Substitutions in a minibinder against a DUF1842 domain-containing protein

The target was a DUF1842 domain-containing protein from a Hymenobacteraceae bacterium.

Target sequence: MEVEIFTLCEFAHTYEGNKLTIVGTFDGISAQQFPVQHPTCSIAIKLRFAESETGQHTLLLKMVNDKGTAVFPELQGNIEVGRPAPGQHAAVAMAIHLNQIPFEKAGRYSFELHIDGEWRAGLPLLVSQVA

Starting binder sequence: GDDYEVTAELKVFDNGTALLTITYVDEDGSQEIWVFPNPVKDDDDPRSYKAEFFEDPDNPGELKEVIFVFISDDIVEAIDADTGEVLAVFERVR

Co-folded model of the target and the binder:
């Protein structure tokens, strides 16, 4: 299994054929006051599975601060991978829409992607205080 | 596909935090997952949670206010906040 896409954006949408629309990728959020809730953003994910990897897989998405403390409860998801044609791979596209993410303070945050209990990728996010 | 499988799940954790998720699964296995950390409770009904989401995934510019009512530990109703109509009924996912 390979992580083909794992990115933070203003909006993502899946459509037919496990395709993704990705709008406005970013790596930072600014706020004047804390605590603050960020209204909405999305994580676009595209995974590649080999023919031998068909069937059920698990996803775990964590958001942590710079001390490794969870910002909100972990998202657990299930992925069903259909059998591809011989010699091909299966792609699974996901758009995860995060609403009202709480930030207690400015700092470095990270989204951590786990597939089948194994860490696969991280996404840094810098949250800054501005005047 | 014309059809989506839609599930709703509210997880409540020992530290008092909660996560509400609404998952749409298309025929091709692609997914749209709407995540609401610590959803706002209705003060008059502790089993009701308010959330916004698009009425139709194919019409993303249109927002609809939905109330999620936990009828039991295993059953959630999604209710149109404006009309009071039951839009969907979800069963607990284990």
């Amino acid at each position: 299994m390979e992580v083909e896409i794992f990115t933070l954006c203003e909006f993502a949408h899946t459509y037919e054929g496990n395709k993704l629309t990705i709008v406005g990728t970013f790596d930072g959020i600014s706020a004047q006051q804390f605590p603050v809730q960020h209204p909405t953003c999305s994580i676009a994910i595209k995974l590649r599975f080999a023919e031998s990897e068909t069937g059920q897989h698990t996803l775990l998405l964590k958001m942590v601060n710079d001390k490794g403390t969870a910002v909100f409860p972990e998202l657990q998801g299930n992925i069903e991978v259909g059998r591809p044609a011989p010699g091909q791979h299966a792609a699974v596209a996901m758009a995860i829409h995060l609403n009202q993410i709480p930030f207690e303070k400015a700092g470095r945050y990270s989204f951590e992607l786990h597939i089948d209990g194994e860490w696969r990728a991280g996404l840094p996010l810098l949250v800054s205080q501005v005047a | 596909g014309d059809d989506y499988e839609v599930t709703a799940e509210l997880k409540v954790f020992d530290n008092g935090t909660a996560l509400l998720t609404i998952t749409y699964v298309d025929e091709d296995g692609s997914q749209e997952i709407w995540v609401f950390p610590n959803p706002v409770k209705d003060d008059d009904d502790p089993r009701s949670y308010k959330a916004e989401f698009f009425e139709d995934p194919d019409n993303p510019g249109e927002l609809k206010e939905v109330i999620f009512v936990f009828i039991s530990d295993d059953i959630v109703e999604a209710i149109d906040a404006d009309t009071g109509e039951v839009l969907a009924v979800f069963e607990r996912v284990r």

All structures and outcomes described here were predicted by computation, and none was measured in an experiment.

The first mutant, p.Pro37Val, was predicted to destabilize the complex. Pro37, in the binder's third strand, had rested against target Phe72. Valine kept that contact and reached target Pro102, but binder Thr21 and Ile33 both lost touch with target Leu75, a loss that may have outweighed the gain.

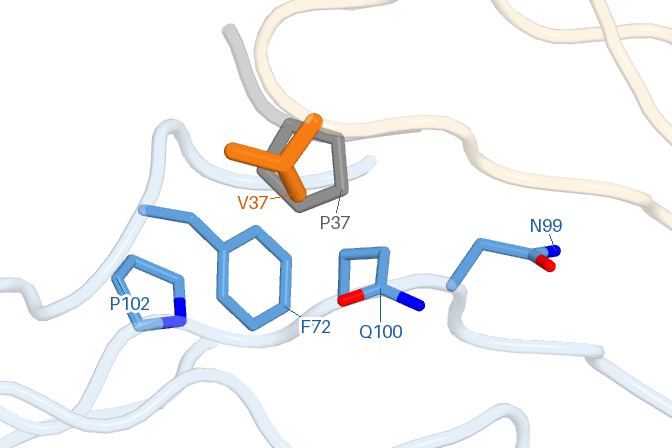
The p.Pro37Val substitution, with the old side chain in gray, the new one in orange, and target Phe72, Asn99, Gln100 and Pro102 in blue. These views use one predicted model apiece and draw its polar contacts as dashes; a bond that most other predictions lack is treated as absent in the text.

The double mutant p.Phe54Ala + p.Ile71Val came out ahead in the prediction and became the parent sequence. Neither loop position 54 nor position 71 in the fifth strand made a steady contact with the target before or after. The contacts therefore did not explain the gain, and neither substitution could be credited alone.

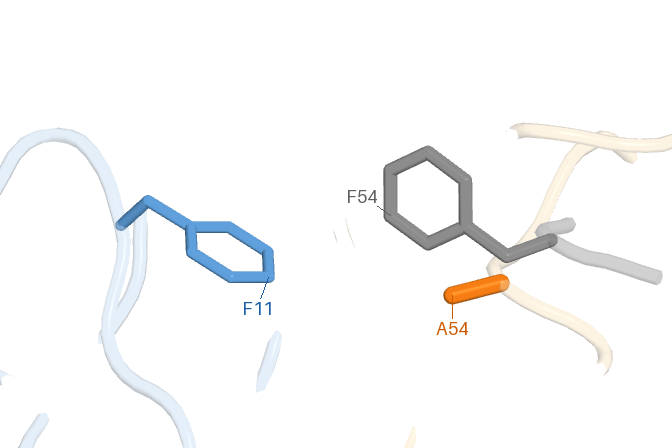
The p.Phe54Ala substitution beside target Phe11.

With p.Lys11Met + p.Asp28Gly, the prediction was strongly deleterious. Binder Lys11 had only grazed target Glu74 and Gln76, whereas the loop residue Asp28 had hydrogen-bonded to the backbone of target Gly17 and Asn18. The mutant could not be placed reliably on the target. Loss of the aspartate anchor was a plausible cause, though it was not tested separately.

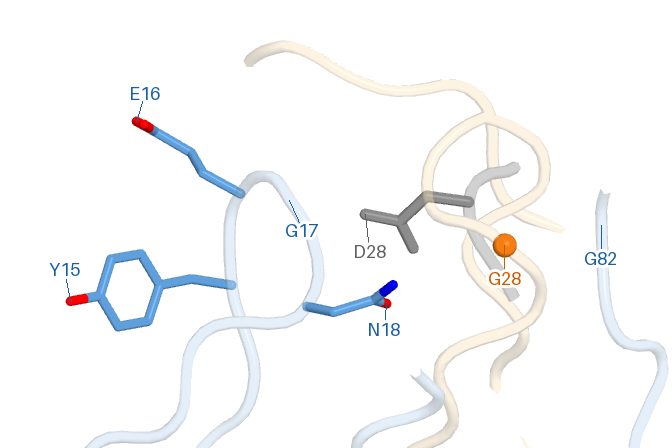
The p.Asp28Gly substitution with target Tyr15, Glu16, Gly17 and Asn18.

The mutant p.Leu20Ile was predicted to stabilize the complex greatly, and Ile20 joined Ala54 and Val71 in the parent sequence. Neither side chain at this second-strand position had a steady target contact. Beta-branched residues suit strands, so isoleucine may have steadied the sheet that presented binder Leu19 and Thr21 to target Leu75.

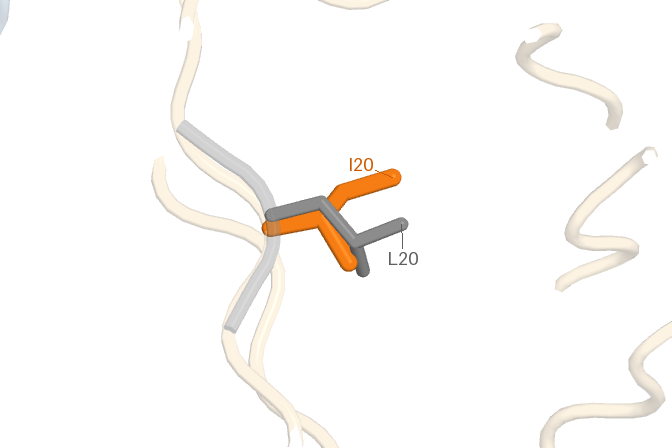
The p.Leu20Ile substitution, with no target residue near enough to be drawn.

Against this parent sequence, p.Pro37Asn came out far behind in the prediction. Asparagine gave up the proline's contact with target Phe72 and formed hydrogen bonds to the backbone of target Asn99 and Gln100. Elsewhere, binder Thr21 left target Leu75, and binder Asp28 lost bonds to target Gly17 and Asn18. The new bonds may have come at the price of a poorer fit across the interface.

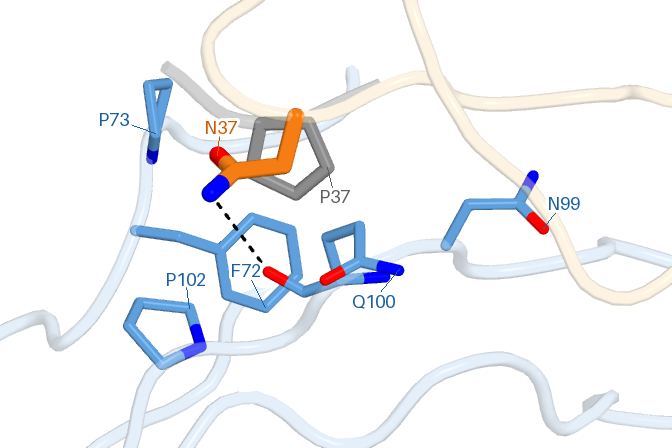
The p.Pro37Asn substitution with target Phe72, Asn99 and Gln100.

The charge reversal p.Glu32Arg was predicted to be strongly deleterious. From the binder's third strand, Glu32 had hydrogen-bonded to target His13, Thr14 and His97, and to the Thr14 backbone. Arginine merely lay against His13. A carboxylate can accept hydrogen bonds from such a cluster of donors, and arginine, itself a donor, probably could not take its place.

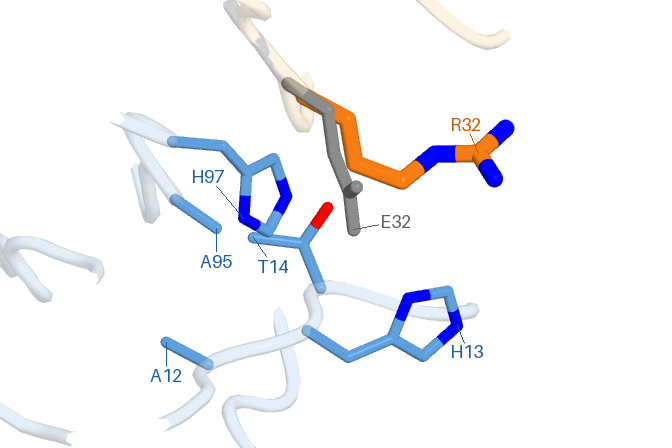
The p.Glu32Arg substitution among target His13, Thr14, Ala95 and His97.

The substitution p.Ile33Leu was predicted to destabilize the complex. Leucine preserved the backbone pairing with target Ala95 and His97 and the contact with Ile96, but it no longer met target Leu75. The two side chains are equal in size, so the position of the branch appeared to matter on this hydrophobic patch.

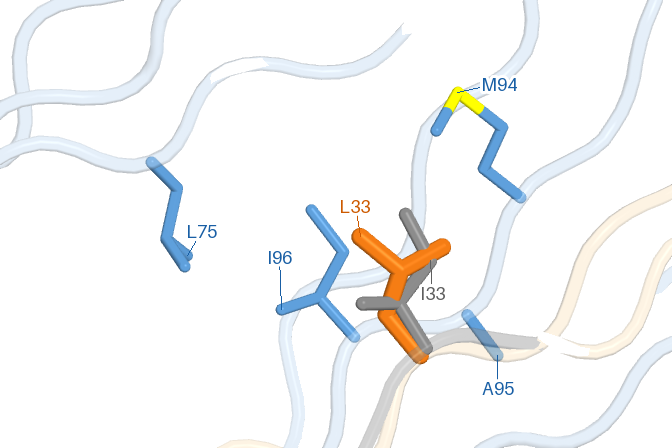
The p.Ile33Leu substitution with target Leu75, Met94, Ala95 and Ile96.

In the binder's fourth strand, p.Glu52Arg + p.Phe53Ile fell far behind in the prediction. Glu52 had lain against target Gln100 and hydrogen-bonded to it, whereas arginine bonded to target Gln37. Position 53 only brushed target Asn99 in either form. The contacts pointed toward position 52, although removing the phenylalanine could also have disturbed the binder's fold.

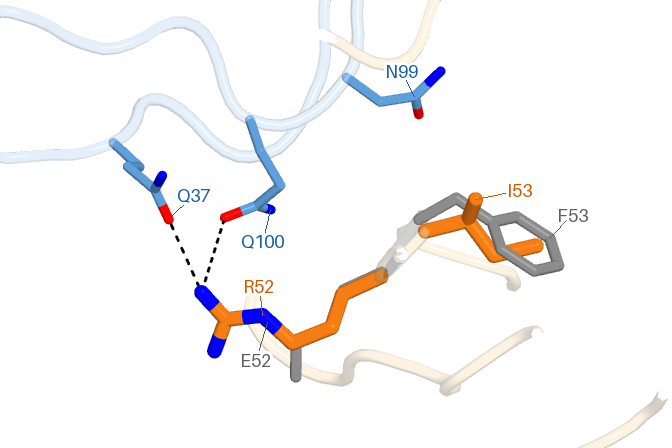
The p.Glu52Arg + p.Phe53Ile substitutions with target Gln37, Asn99 and Gln100.

The first-strand mutant p.Phe13Asn was predicted to be neutral and was not carried forward. Asparagine touched target Pro73 as phenylalanine had, while binder Lys11 gained contacts with target Pro73 and the Glu74 backbone, and binder Leu19 reached target Phe72. The aromatic ring seemed dispensable, perhaps because its neighbors compensated.

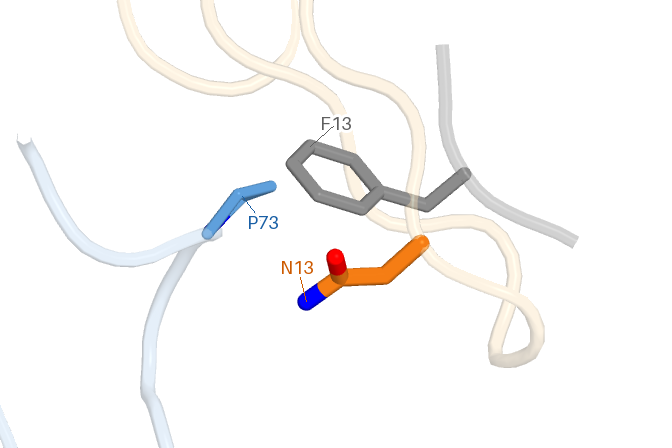
The p.Phe13Asn substitution beside target Pro73.

For p.Glu52Tyr, a large destabilization was predicted. Tyrosine only skimmed target Asn99 and Gln100, without the glutamate's hydrogen bond or close packing. Binder Glu32 also stopped packing against target Thr14, as it had in the Arg52 mutant. A change at position 52 alone was thus enough for a large loss, possibly because a bulky ring could not settle against Gln100.

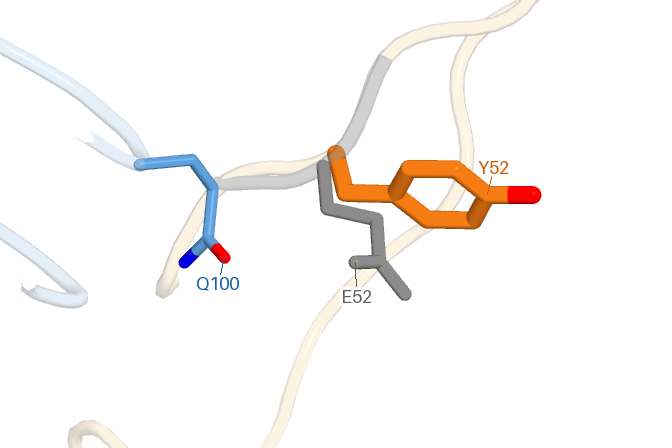
The p.Glu52Tyr substitution beside target Gln100.

The combination p.Pro37Asn + p.Asp56Glu was predicted to be strongly deleterious. Loop position 56 had no steady target contact with either acid. Asn37 again bonded to the backbone of target Asn99 and Gln100, and binder Thr21 and Asp28 suffered the same losses as before. This time the contact with target Phe72 survived, suggesting that the wider disturbance mattered more.

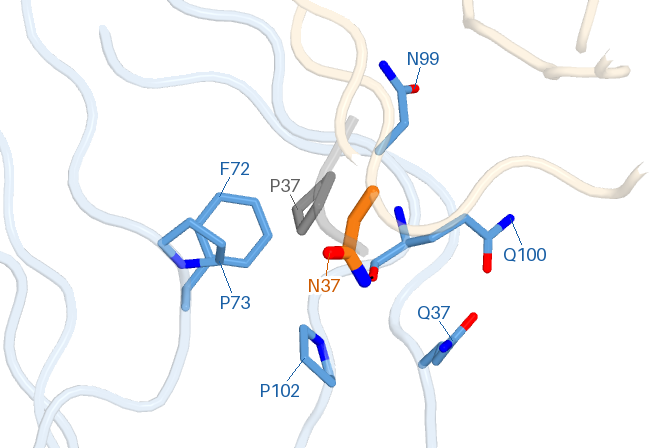
The p.Pro37Asn substitution with target Gln37, Phe72, Asn99 and Gln100.

The mutant p.Leu19Phe + p.Trp34Tyr came out behind in the prediction. Phe19 added target Phe72 to the leucine's contacts with Pro73 and Leu75, and Tyr34 lay against target His97 as tryptophan had. However, binder Thr21 and Ile33 both parted from Leu75. The larger residue at position 19 may have crowded them away, but the two substitutions were not separated.

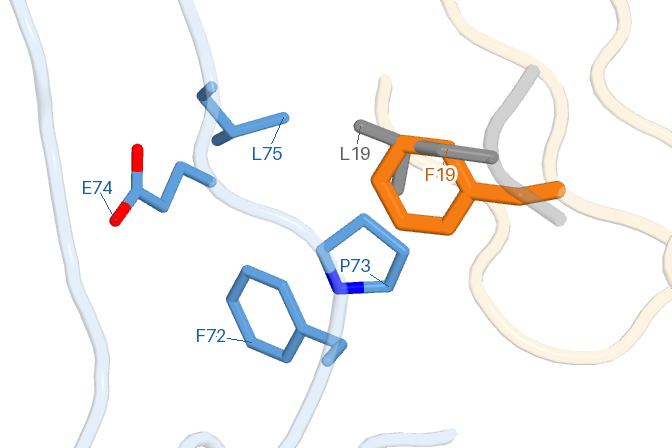
The p.Leu19Phe substitution with target Phe72, Pro73, Glu74 and Leu75.

The loop substitution p.Ala54Ser was predicted to be deleterious. In the current parent sequence, Ala54 had come to rest against target Thr40. Serine replaced this packing with a hydrogen bond from its backbone, while binder Ser30 lost contact with target Thr14 and Asn18, and binder Asp28 lost a bond to Asn18. The new bond apparently did not repay these losses.

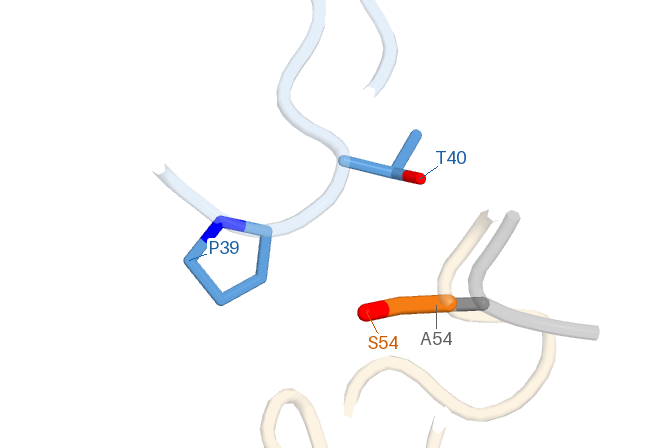
The p.Ala54Ser substitution with target Pro39 and Thr40.

With p.Leu19Glu, the complex was predicted to be less stable. Glutamate still touched target Pro73 but lost the leucine's contact with target Leu75, and binder Thr21 withdrew from Leu75 as well. A charged group is costly to bury and was probably a poor match for this nonpolar surface.

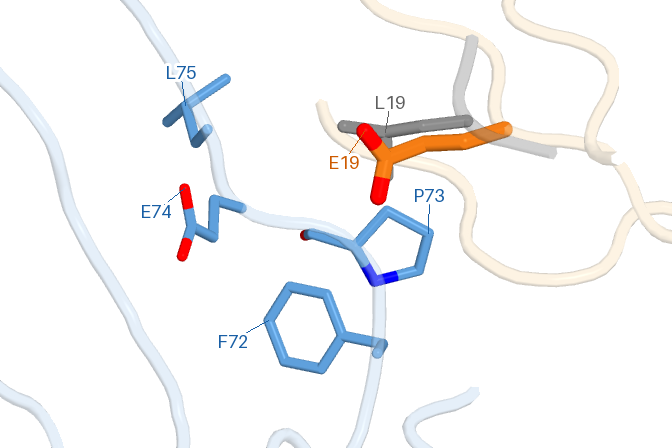
The p.Leu19Glu substitution with target Phe72, Pro73, Glu74 and Leu75.

The mutant p.Ile33Asn finished far behind the parent sequence in the prediction. Like leucine, asparagine kept the backbone pairing and the contact with target Ile96 while losing target Leu75. In addition, binder Thr21 left Leu75, and binder Asp28 lost bonds to target Gly17 and Asn18. Placing a polar amide among hydrophobic side chains probably accounted for the heavier penalty.

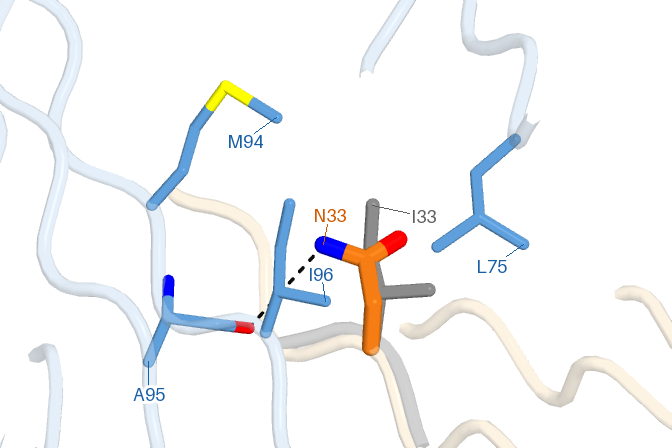
The p.Ile33Asn substitution with target Leu75, Met94, Ala95 and Ile96.

The pair p.Ala18Val + p.Pro37Asn was predicted to destabilize the complex severely. Binder Ala18 had been in marginal contact with target Pro73, and valine made no steady contact. Asn37 exchanged target Phe72 for bonds to the Asn99 and Gln100 backbone, and binder Thr21 again left target Leu75. Asn37 alone had fared similarly, so it was probably sufficient to explain the result.

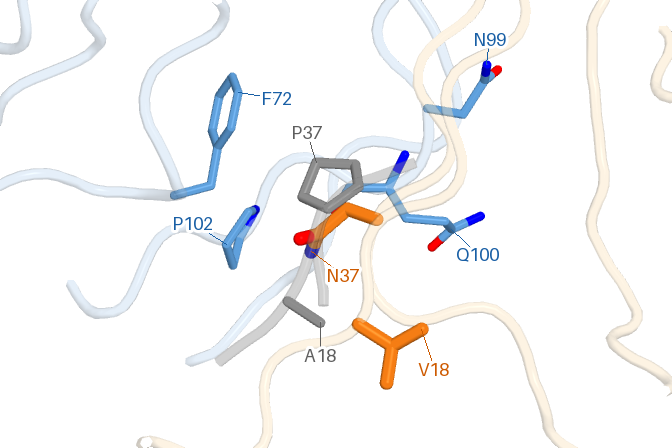
The p.Ala18Val + p.Pro37Asn substitutions with target Phe72, Asn99, Gln100 and Pro102.

For p.Ala18Trp + p.Asp28Ser, the predicted effect was deleterious. Tryptophan found no steady partner on the target. Ser28 touched target Gly17 without the aspartate's hydrogen bonds, and binder Ser30 moved from target Thr14 and Asn18 to the backbone of Gly17 and Ala93. This again suggested a role for Asp28, although the bulky Trp18 may have contributed.

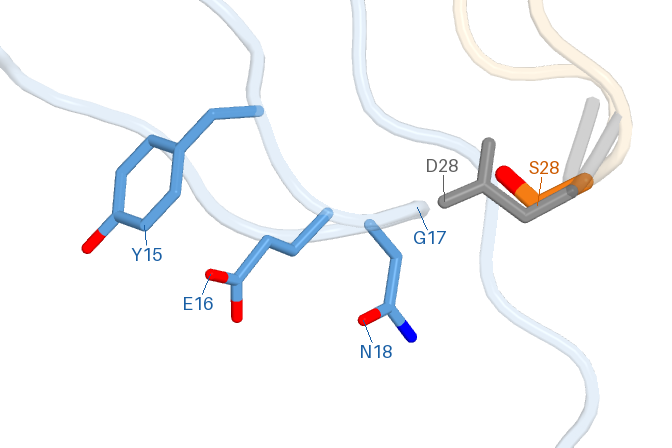
The p.Asp28Ser substitution with target Tyr15, Glu16, Gly17 and Asn18.

The substitution p.Glu52Asp came out level in the prediction, and the parent sequence was retained. The shorter acid still lay against target Gln100 but no longer hydrogen-bonded to it. Set beside the arginine and tyrosine mutants, this implied that negative charge or a close fit to Gln100 counted for more than the hydrogen bond.

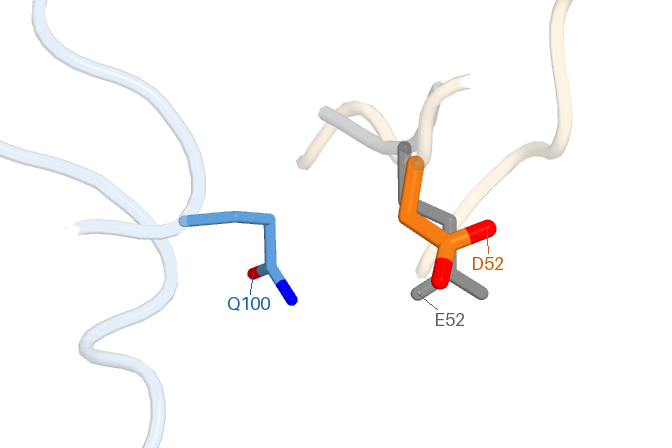
The p.Glu52Asp substitution beside target Gln100.

The mutant p.Ala18Gly + p.Val35Ala was predicted to be neutral and was not adopted. Gly18 stayed at the fringe of the interface. Ala35 lost the valine's packing against target Leu75 and Leu98 but kept its backbone bonds to His97 and Asn99. New contacts from binder Lys11 to target Pro73 and Glu74, and from binder Leu19 to target Phe72, may have offset the loss.

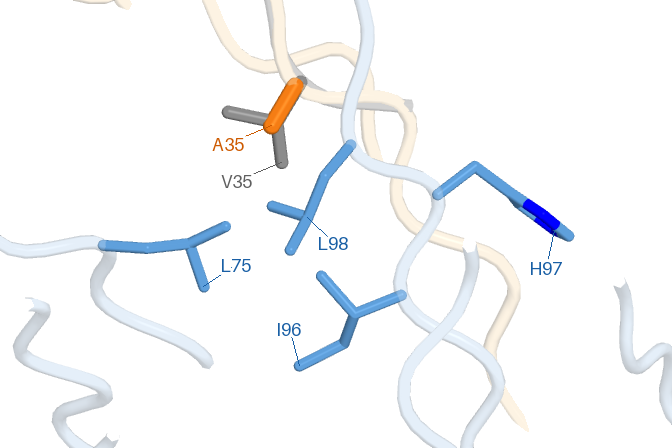
The p.Val35Ala substitution with target Leu75, Ile96, His97 and Leu98.

The best design overall was p.Leu20Ile + p.Phe54Ala + p.Ile71Val, which came out far ahead of the starting binder in the prediction.

Final binder sequence: GDDYEVTAELKVFDNGTALITITYVDEDGSQEIWVFPNPVKDDDDPRSYKAEFAEDPDNPGELKEVIFVFVSDDIVEAIDADTGEVLAVFERVR

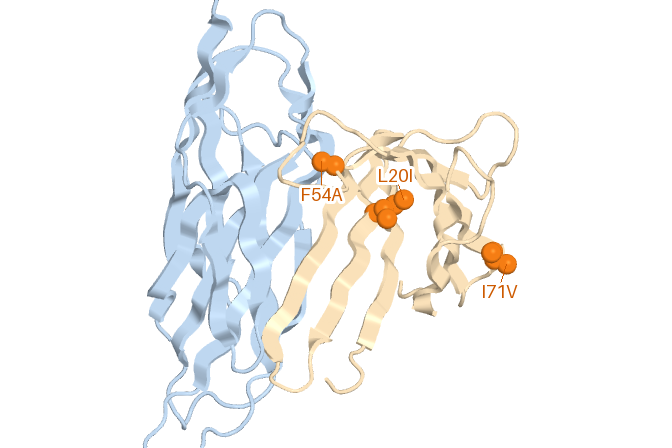
The final complex, with the target in pale blue, the binder in pale orange, and the side chains from p.Leu20Ile + p.Phe54Ala + p.Ile71Val as orange spheres.

The predictions favored a binder whose third strand paired, through the backbone of residues 31, 33 and 35, with the target strand from Ala93 to Asn99. Beside this pairing, target Phe72, Pro73 and Leu75 were best served by closely fitted, largely nonpolar side chains: binder Ile33, Leu19, Thr21 and Pro37. Acidic residues were preferred at the polar sites, with binder Glu32 facing target His13, Thr14 and His97, glutamate or aspartate at position 52 facing target Gln100, and, less certainly, binder Asp28 at target Gly17 and Asn18. Binder positions 13 and 35 tolerated smaller residues in the mutants tried.

The predicted gains came from Ile20 and from Ala54 together with Val71, all at positions that lacked steady target contacts when they were changed. The predictions disfavored polar residues at binder positions 19, 33 and 37, arginine at 32, tyrosine at 52, serine at 54, and even leucine at 33 or valine at 37. New contacts brought no predicted benefit when binder Thr21 or Ile33 lost its hold on target Leu75.